Nanobody mutations against a GH36 C-terminal domain-containing protein

The starting design is a 115-residue nanobody that sits against a helix and neighbouring loops of a GH36 C-terminal domain-containing protein from Devosia sp.

Target, possibly a single domain: DLAQWSEAECSAATQHIARYKSLRHVITRGDLYRLAPPTHGSISGFIYVAKDKSEAVLFIHRGFRERVTDNESLLIDGLDPTSVYIVEGHDTAMSGRAWARIGYQPALKNLEGAMLHVRRQ

Starting design: QVQLQESGGGLVQPGGSLRLSCAASGSVSSINIMGWYRQPPGKQREWVATINSSGRTDYADSVKGRFAISRDNAKNTVYLQMNDLKPEDTAVYYCNAMQYGRSSWGQGTQVTVSS

Here is the predicted structure of the unmutated complex.
């Protein structure tokens, strides 16, 4: 199977594996929080939060929806409510309390998923 | 594409009040989360307050009880009422809007709290 991959595809896979390895300590040793149960056409996820709350790894997935809406938010639990965190891919930061009360609006298409690093600032 | 324009900044004495406004225009239909950030002189931009489309709010501890964020969804405008202003609140204040996981920023409005 890998013998059919282009050089660009092999490089992308290597980068994904390296990224996972850099974050797996949080996944294997952190506390797990389930963020939303799967529902038809909704976003669900879970987050592994480091014991010291310095970082987390957020997994999100968008289920299928026949009618796509873009106002769905996922409330992020498990973070230190008084610390400020940034979610990978965003240049905004909010307290852990704000992430839990206001939430995160991912840019996912139907059946897409993402693994996002969350860092305390 | 979303454009944000802040207004309402200025010079005020300690203990005074200001109200900032941020009007959003352009592709505004999907904006759910709006907020205010500030950059004090010589420091990095820091979070102040956030509000979502359902009216839920939260605030940085340094401003809680003194600042209030509100929003008029019909006008796509967010406000920051700043009361009991202190010299430490001196900063350029920026409006932020999150759309599809991407942020748009305004140009900023200067707030100076000085005797």
């Amino acid at each position: 199977d890998l013998a059919q991959w282009s050089e660009a595809e092999c490089s992308a896979a290597t980068q994904h594996i390296a990224r996972y390895k850099s974050l797996r300590h949080v996944i294997t040793r952190g506390d797990l929080y389930r963020l939303a149960p799967p529902t038809h056409g909704s976003i669900s996820g879970f987050i592994y939060v480091a014991k010291d709350k310095s970082e987390a790894v957020l997994f999100i997935h968008r289920g299928f929806r026949e009618r796509v809406t873009d106002n769905e938010s996922l409330l992020i639990d498990g973070l230190d409510p008084t610390s400020v965190y940034i979610v990978e891919g965003h240049d905004t930061a909010m307290s852990g309390r704000a992430w839990a009360r206001i939430g995160y609006q991912p840019a996912l298409k139907n059946l897409e998923g993402a693994m996002l690093h969350v860092r305390r600032q | 594409q979303v454009q944000l324009q802040e207004s309402g900044g200025g010079l005020v004495q300690p203990g005074g009040s200001l109200r900032l406004s941020c009007a959003a225009s352009g592709s505004v239909s999907s904006i759910n989360i709006m907020g205010w950030y500030r950059q004090p002189p010589g420091k990095q931009r820091e979070w102040v307050a956030t509000i979502n489309s359902s009216g839920r709010t939260d605030y940085a501890d340094s401003v809680k009880g003194r600042f209030a964020i509100s929003r008029d969804n019909a006008k796509n405008t967010v406000y920051l009422q700043m009361n009991d202003l202190k010299p430490e609140d001196t900063a350029v204040y920026y409006c932020n809007a999150m759309q599809y996981g991407r942020s748009s920023w305004g140009q900023g409005t200067q707030v100076t709290v000085s005797s």

Numbering runs sequentially along each chain, without an antibody scheme. The binder's CDR2 lies along the target helix bearing Arg97, Ala98, Arg101 and Ile102. Framework residues Tyr37, Trp47 and Trp105 cover the target's Asp91 to Ser95 loop, while CDR3 reaches target Asp70, His90 and Gln105. Every structure and binding outcome here is a computer prediction, not a measurement.

Candidate 1. How do the binder mutations Ile33 to Ala and Ser103 to Arg affect the starting design, which is the current lead? Prediction: The candidate ranks far lower. Ile33 rests against target Ile102 and Ser103 hydrogen-bonds to target Asp91, but the mutant cannot be placed reliably. Arginine complements aspartate in charge, yet may be too long here.

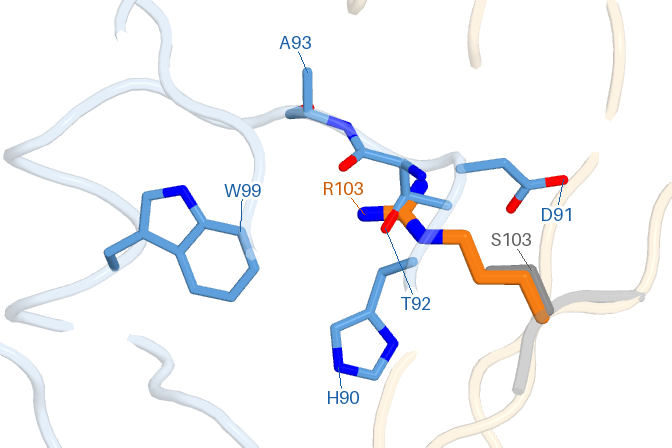
Ser103 to Arg, overlaid on the earlier pose near target His90, Asp91 and Thr92, with the old side chain gray, the new one orange and target residues blue. Throughout, dashed lines are the polar contacts of just the one model drawn; some don't hold up in repeat predictions, and the text doesn't count them.

Candidate 2. What follows from Ile33 to Leu with Arg102 to Ala? Prediction: The pair is expected to reduce affinity. Leucine keeps the hydrophobic character facing target Ile102, and the binder's Arg102 only grazes target His90. These contacts do not explain the drop, and the new pose is uncertain.

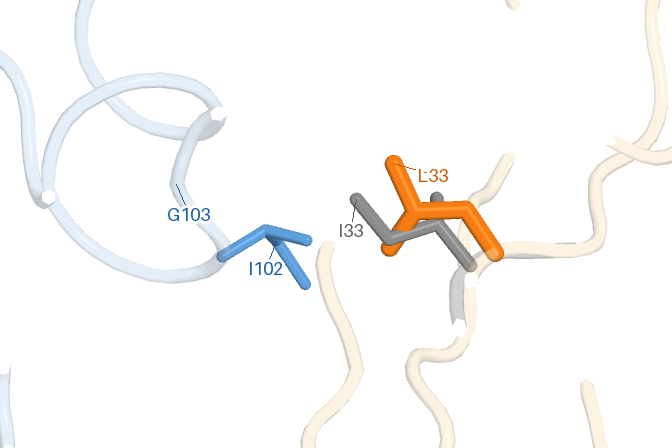
Ile33 to Leu beside target Ile102 and Gly103.

Candidate 3. What about Ile33 to Trp and Ser103 to Lys? Prediction: The predicted effect is strongly negative, and no dependable pose emerges. Tryptophan may crowd target Ile102, or lysine may overshoot the short hydrogen bond that serine makes to target Asp91.

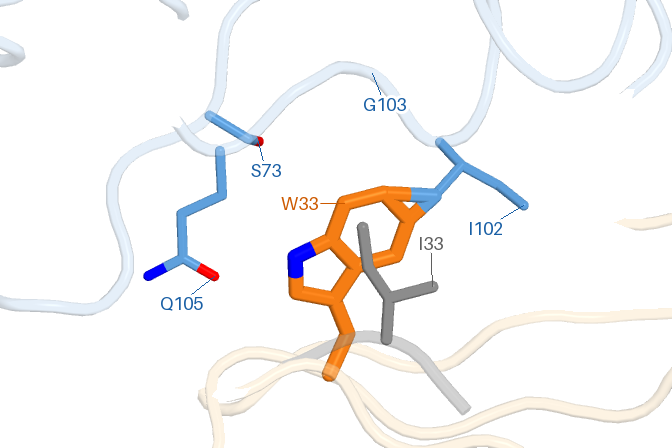
Ile33 to Trp among target Ser73, Ile102 and Gln105.

Candidate 4. How does the binder fare with Asp58 to Phe, Tyr59 to Phe, Tyr100 to Phe and Gly101 to Leu? Prediction: It ranks much lower, with its placement unresolved. Phenylalanine cannot reproduce Asp58's salt bridge to target Arg97 or Tyr100's hydrogen bond to target Asp70. Leucine also adds bulk where Gly101's backbone bonds to target His90 and Gln105. Any of these could contribute.

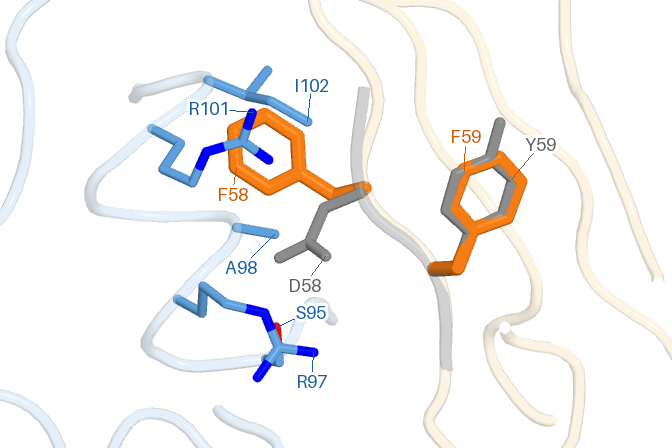
Asp58 to Phe and Tyr59 to Phe, overlaid on the earlier pose near target Ser95, Arg97 and Arg101.

Candidate 5. What happens with Tyr59 to Phe and Gly101 to Tyr? Prediction: This is predicted to weaken binding. Position 59 loses its backbone hydrogen bond to target Arg97. Tyr101 leans on target Ala107 but gives up glycine's backbone bonds, and the binder's Tyr100 leaves target Asp70, suggesting that CDR3 shifts.

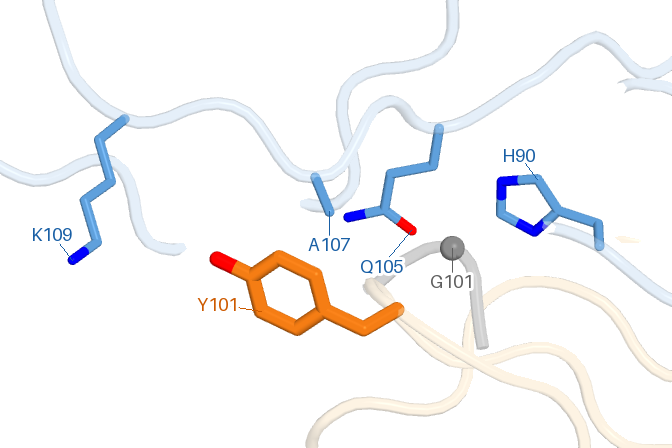
Gly101 to Tyr near target His90, Gln105 and Ala107.

Candidate 6. Where do Thr50 to Asp, Asp58 to Asn, Tyr100 to His and Ser103 to Ala leave the design? Prediction: It ranks far lower and has no trustworthy pose. Position 50 now brings a charge to hydrophobic target Met94 and Ile102, position 58 lacks the charge that paired with target Arg97, and Ala103 has no hydroxyl for target Asp91. Their effects, and that of His100, cannot be separated.

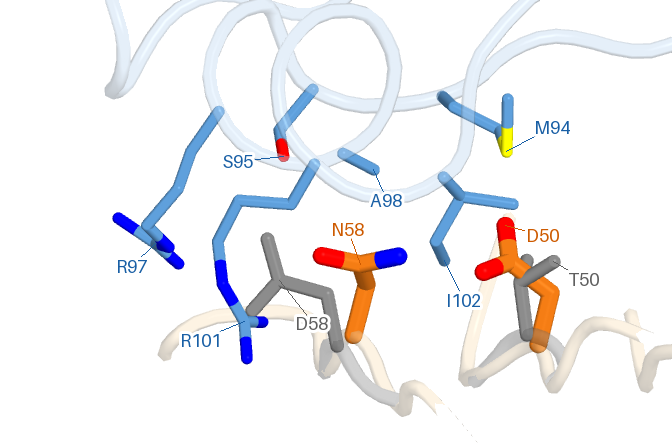
Asp58 to Asn and Thr50 to Asp, overlaid on the earlier pose near target Met94, Arg97 and Ile102.

Candidate 7. What is the effect of Tyr59 to Gly and Arg102 to Ser? Prediction: The predicted effect is positive, and this becomes the current lead. Gly59 keeps the backbone bond to target Arg97, and Ser102 still just brushes target His90. Elsewhere, binder Asn32 gains contact with target Gln105 and binder Met98 with His90, while Gly101 loses its bond to His90. The benefit may be indirect, through loop adjustment.

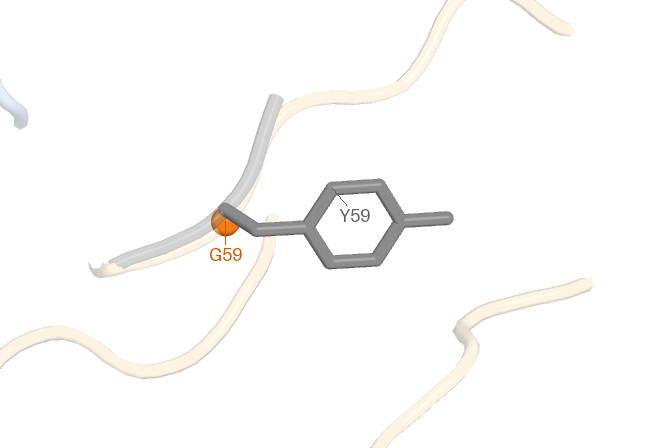
Tyr59 to Gly, with no target residue near enough to draw.

Candidate 8. How do Gly59 to Glu and Ser102 to Ile compare? Prediction: They are expected to reduce affinity. Glu59 forms no salt bridge with target Arg97, and the backbone bond there fades to a marginal contact. The new isoleucine finds no lasting partner, and binder Arg56 loses its hydrogen bond to target Arg101's backbone.

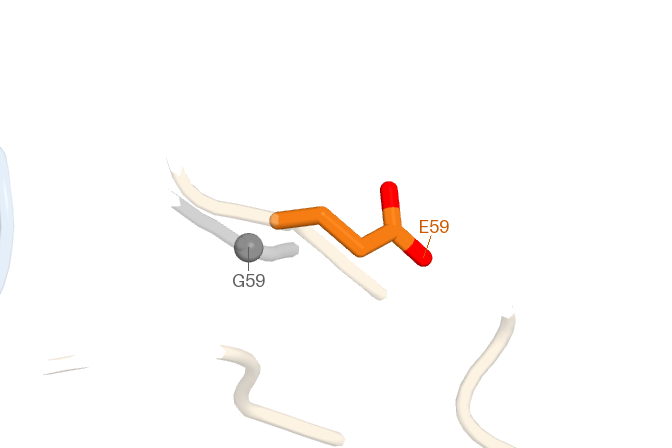
Gly59 to Glu, with no target residue within drawing range.

Candidate 9. What do Tyr100 to Arg and Gly101 to Ile bring? Prediction: The ranking is essentially unchanged, so the current lead stays. Tyr100 bonds to target Asp70's backbone and lies against target Gln105 and Ala107. Arg100 instead makes a salt bridge with Asp70 and a backbone bond with Ala107, which Ile101 only skims. Binder Asn32 loses Gln105, so gains and losses may cancel.

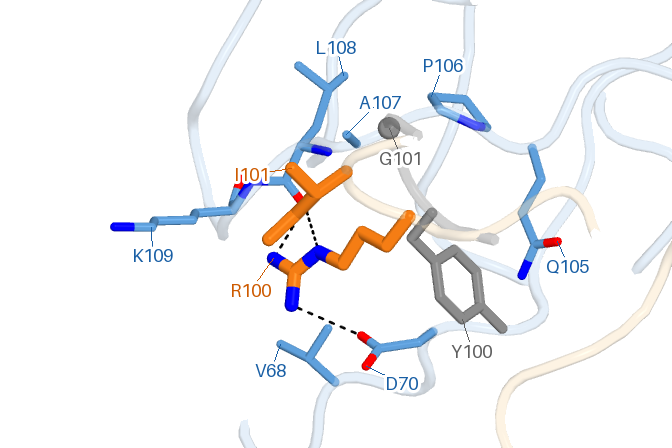
Tyr100 to Arg and Gly101 to Ile near target Asp70, Gln105 and Ala107.

Candidate 10. What comes of Asn32 to Lys and Asp58 to Glu? Prediction: The pair is predicted to strengthen binding and becomes the current lead. Lys32 adds target Asn71 to its contact with Gln105. Asp58 had salt bridges to target Arg97 and Arg101; the longer Glu58 keeps the latter and lies along both arginines, Ala98 and Ile102. Binder Asn52 and Arg56 also settle against target Ile102, so broader coverage of the helix may help.

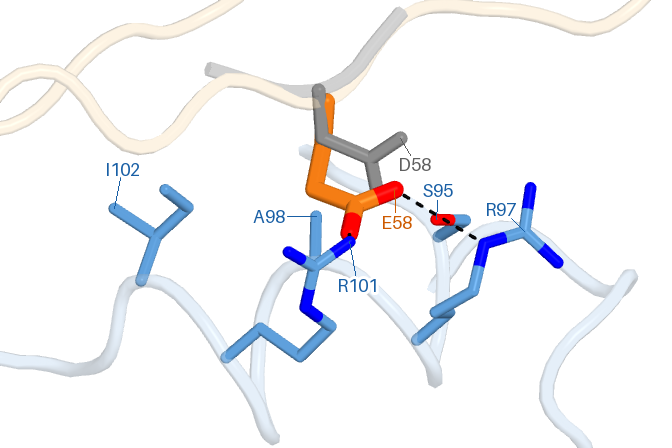
Asp58 to Glu beside target Arg97, Ala98, Arg101 and Ile102.

Candidate 11. How does the design respond to Thr50 to Leu and Gly101 to Phe? Prediction: It ranks much lower, and the model finds no convincing placement. Leucine may be too large for threonine's place against target Met94 and Ile102, or phenylalanine may disturb Gly101's backbone bond to target Gln105.

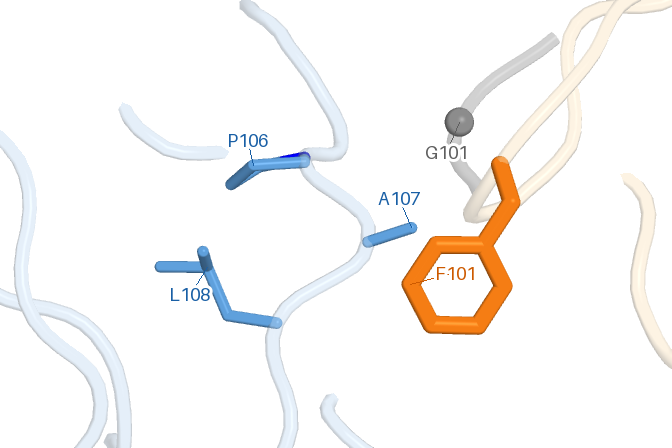
Gly101 to Phe, overlaid on the earlier pose near target Pro106, Ala107 and Leu108.

Candidate 12. What results from Gly59 to Asp and Ser102 to Gly? Prediction: The predicted effect is about neutral, and neither mutation is kept. Position 59 has no persistent contact before or after, and position 102 still grazes target His90. Binder Ser30 and Met98 pick up target Gln105 as Gly101 loses it, perhaps an even trade.

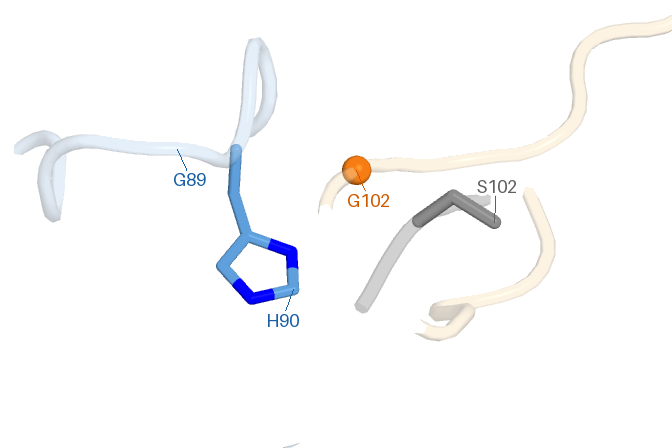
Ser102 to Gly near target Gly89 and His90.

Candidate 13. What about Arg56 to Leu, Glu58 to Ile, Gly101 to Asn and Ser102 to Arg? Prediction: The candidate ranks lower. Leu56 removes a positive charge near target Arg101, but Ile58 forfeits the salt bridge to it while retaining other helix contacts. Asn101 swaps the backbone bond to target Gln105 for contact with target His90, and Arg102 engages nothing consistently. The lost polar bonds plausibly outweigh the relieved repulsion.

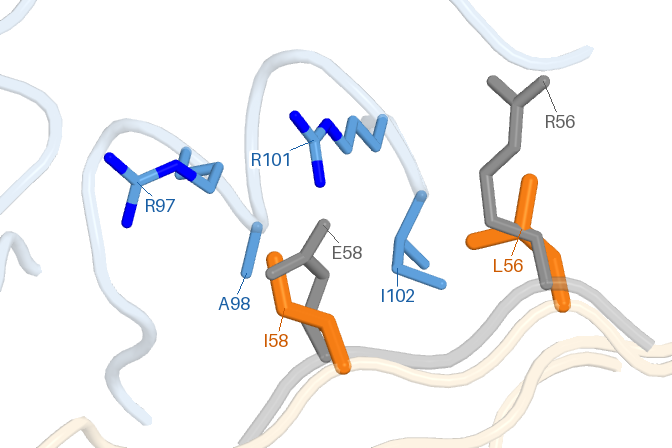
Glu58 to Ile and Arg56 to Leu beside target Arg97, Arg101 and Ile102.

Candidate 14. How do Ile33 to Ser, Thr50 to Ser, Gly59 to Ala and Gly101 to Thr fare? Prediction: They are expected to reduce affinity. Ser33 loses target Gln105 and hardly reaches target Ile102, Ser50 loses target Met94, and Thr101 lacks the backbone bond to Gln105. Position 59 remains unengaged. Binder Asn52 gains a bond to Ile102's backbone, apparently too little to compensate.

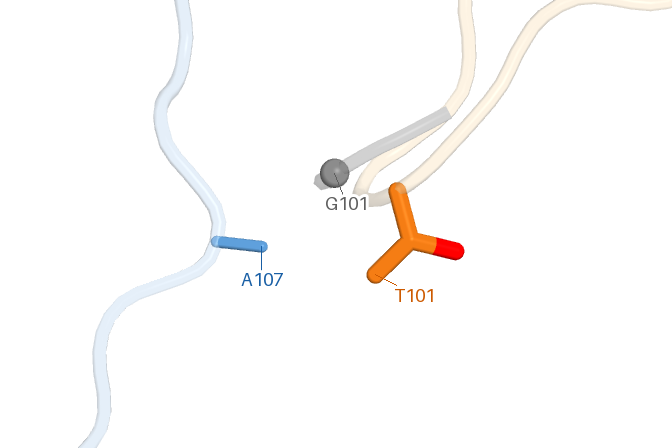
Gly101 to Thr near target Ala107.

Candidate 15. What follows from Ile33 to Ala, Asn52 to Pro, Thr57 to Pro and Gln99 to Met? Prediction: The set is expected to enhance affinity and becomes the current lead. Pro52 keeps contact with target Ile102, Ala33 largely withdraws from it, and positions 57 and 99 contribute little directly. Binder Tyr100 gains a bond to target Asn71's backbone and contact with target Glu72, although Lys32 and Arg56 lose contacts. The prolines may stiffen CDR2, but no mutation can be credited alone. Ala33 also appeared in candidate 1, so its effect may depend on context, or Arg103 may have caused that drop.

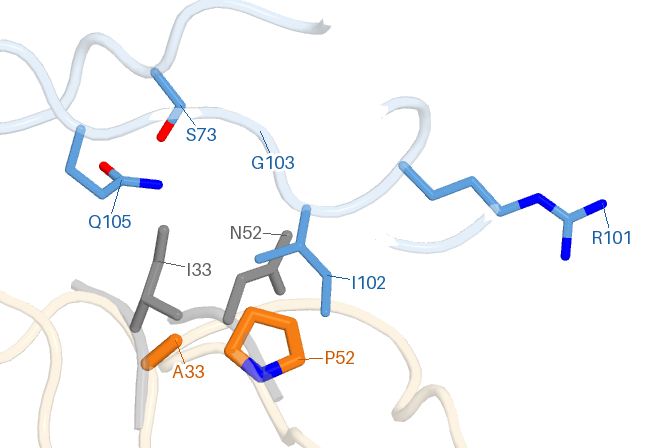
Ile33 to Ala and Asn52 to Pro near target Arg101, Ile102 and Gln105.

Candidate 16. What is the effect of Thr50 to Asn, Arg56 to Ser, Glu58 to Ser and Tyr100 to Leu? Prediction: These are predicted to weaken binding greatly, and the pose is left in doubt. Arg56 has little contact to lose, but Asn50 is more polar against target Met94, Ser58 cannot form a salt bridge with target Arg101, and Leu100 lacks tyrosine's ring and hydroxyl for target Asn71 and Glu72.

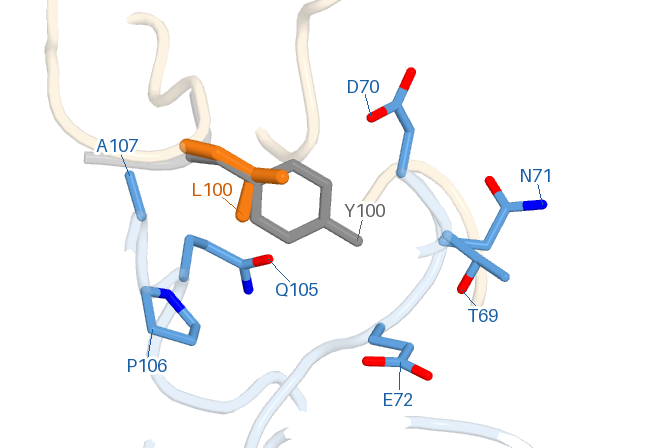
Tyr100 to Leu, overlaid on the earlier pose near target Asn71, Glu72 and Gln105.

Candidate 15 is the best overall, ranking far above the start with a confidently predicted interface. It carries its own mutations plus those of candidates 7 and 10.

Final design: QVQLQESGGGLVQPGGSLRLSCAASGSVSSIKAMGWYRQPPGKQREWVATIPSSGRPEGADSVKGRFAISRDNAKNTVYLQMNDLKPEDTAVYYCNAMMYGSSSWGQGTQVTVSS

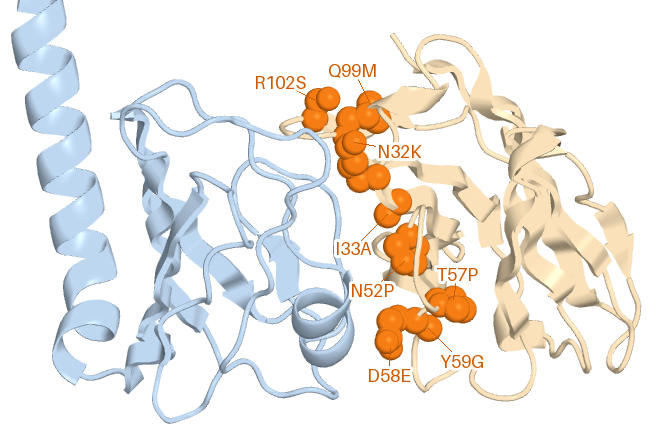
The final complex, with the target pale blue, the binder pale orange and side chains that differ from the start as orange spheres.

What does this target want? The predictions favor an acidic residue at binder position 58, with glutamate lying along the target helix and pairing with its Arg101. They favor compact Thr50 and Pro52 against target Ile102, with Thr50 also meeting target Met94. Binder Ser103 and Trp105 hydrogen-bond to target Asp91, while aromatic Tyr37 and Trp47 cover the adjoining loop; of these, only Ser103 is varied.

Binder position 100 suits a large hydrogen-bonding side chain, tyrosine or possibly arginine, near target Asp70 to Glu72. Lys32 and the backbone of Gly101 hold target Gln105, and small residues serve at binder positions 33, 59 and 102.

The predictions disfavor removing the charge at 58, replacing Thr50 or Ser103, and putting phenylalanine, histidine or leucine at 100. No replacement of Gly101 accompanies a gain. Because every candidate combines mutations, these preferences are inferred from patterns across candidates.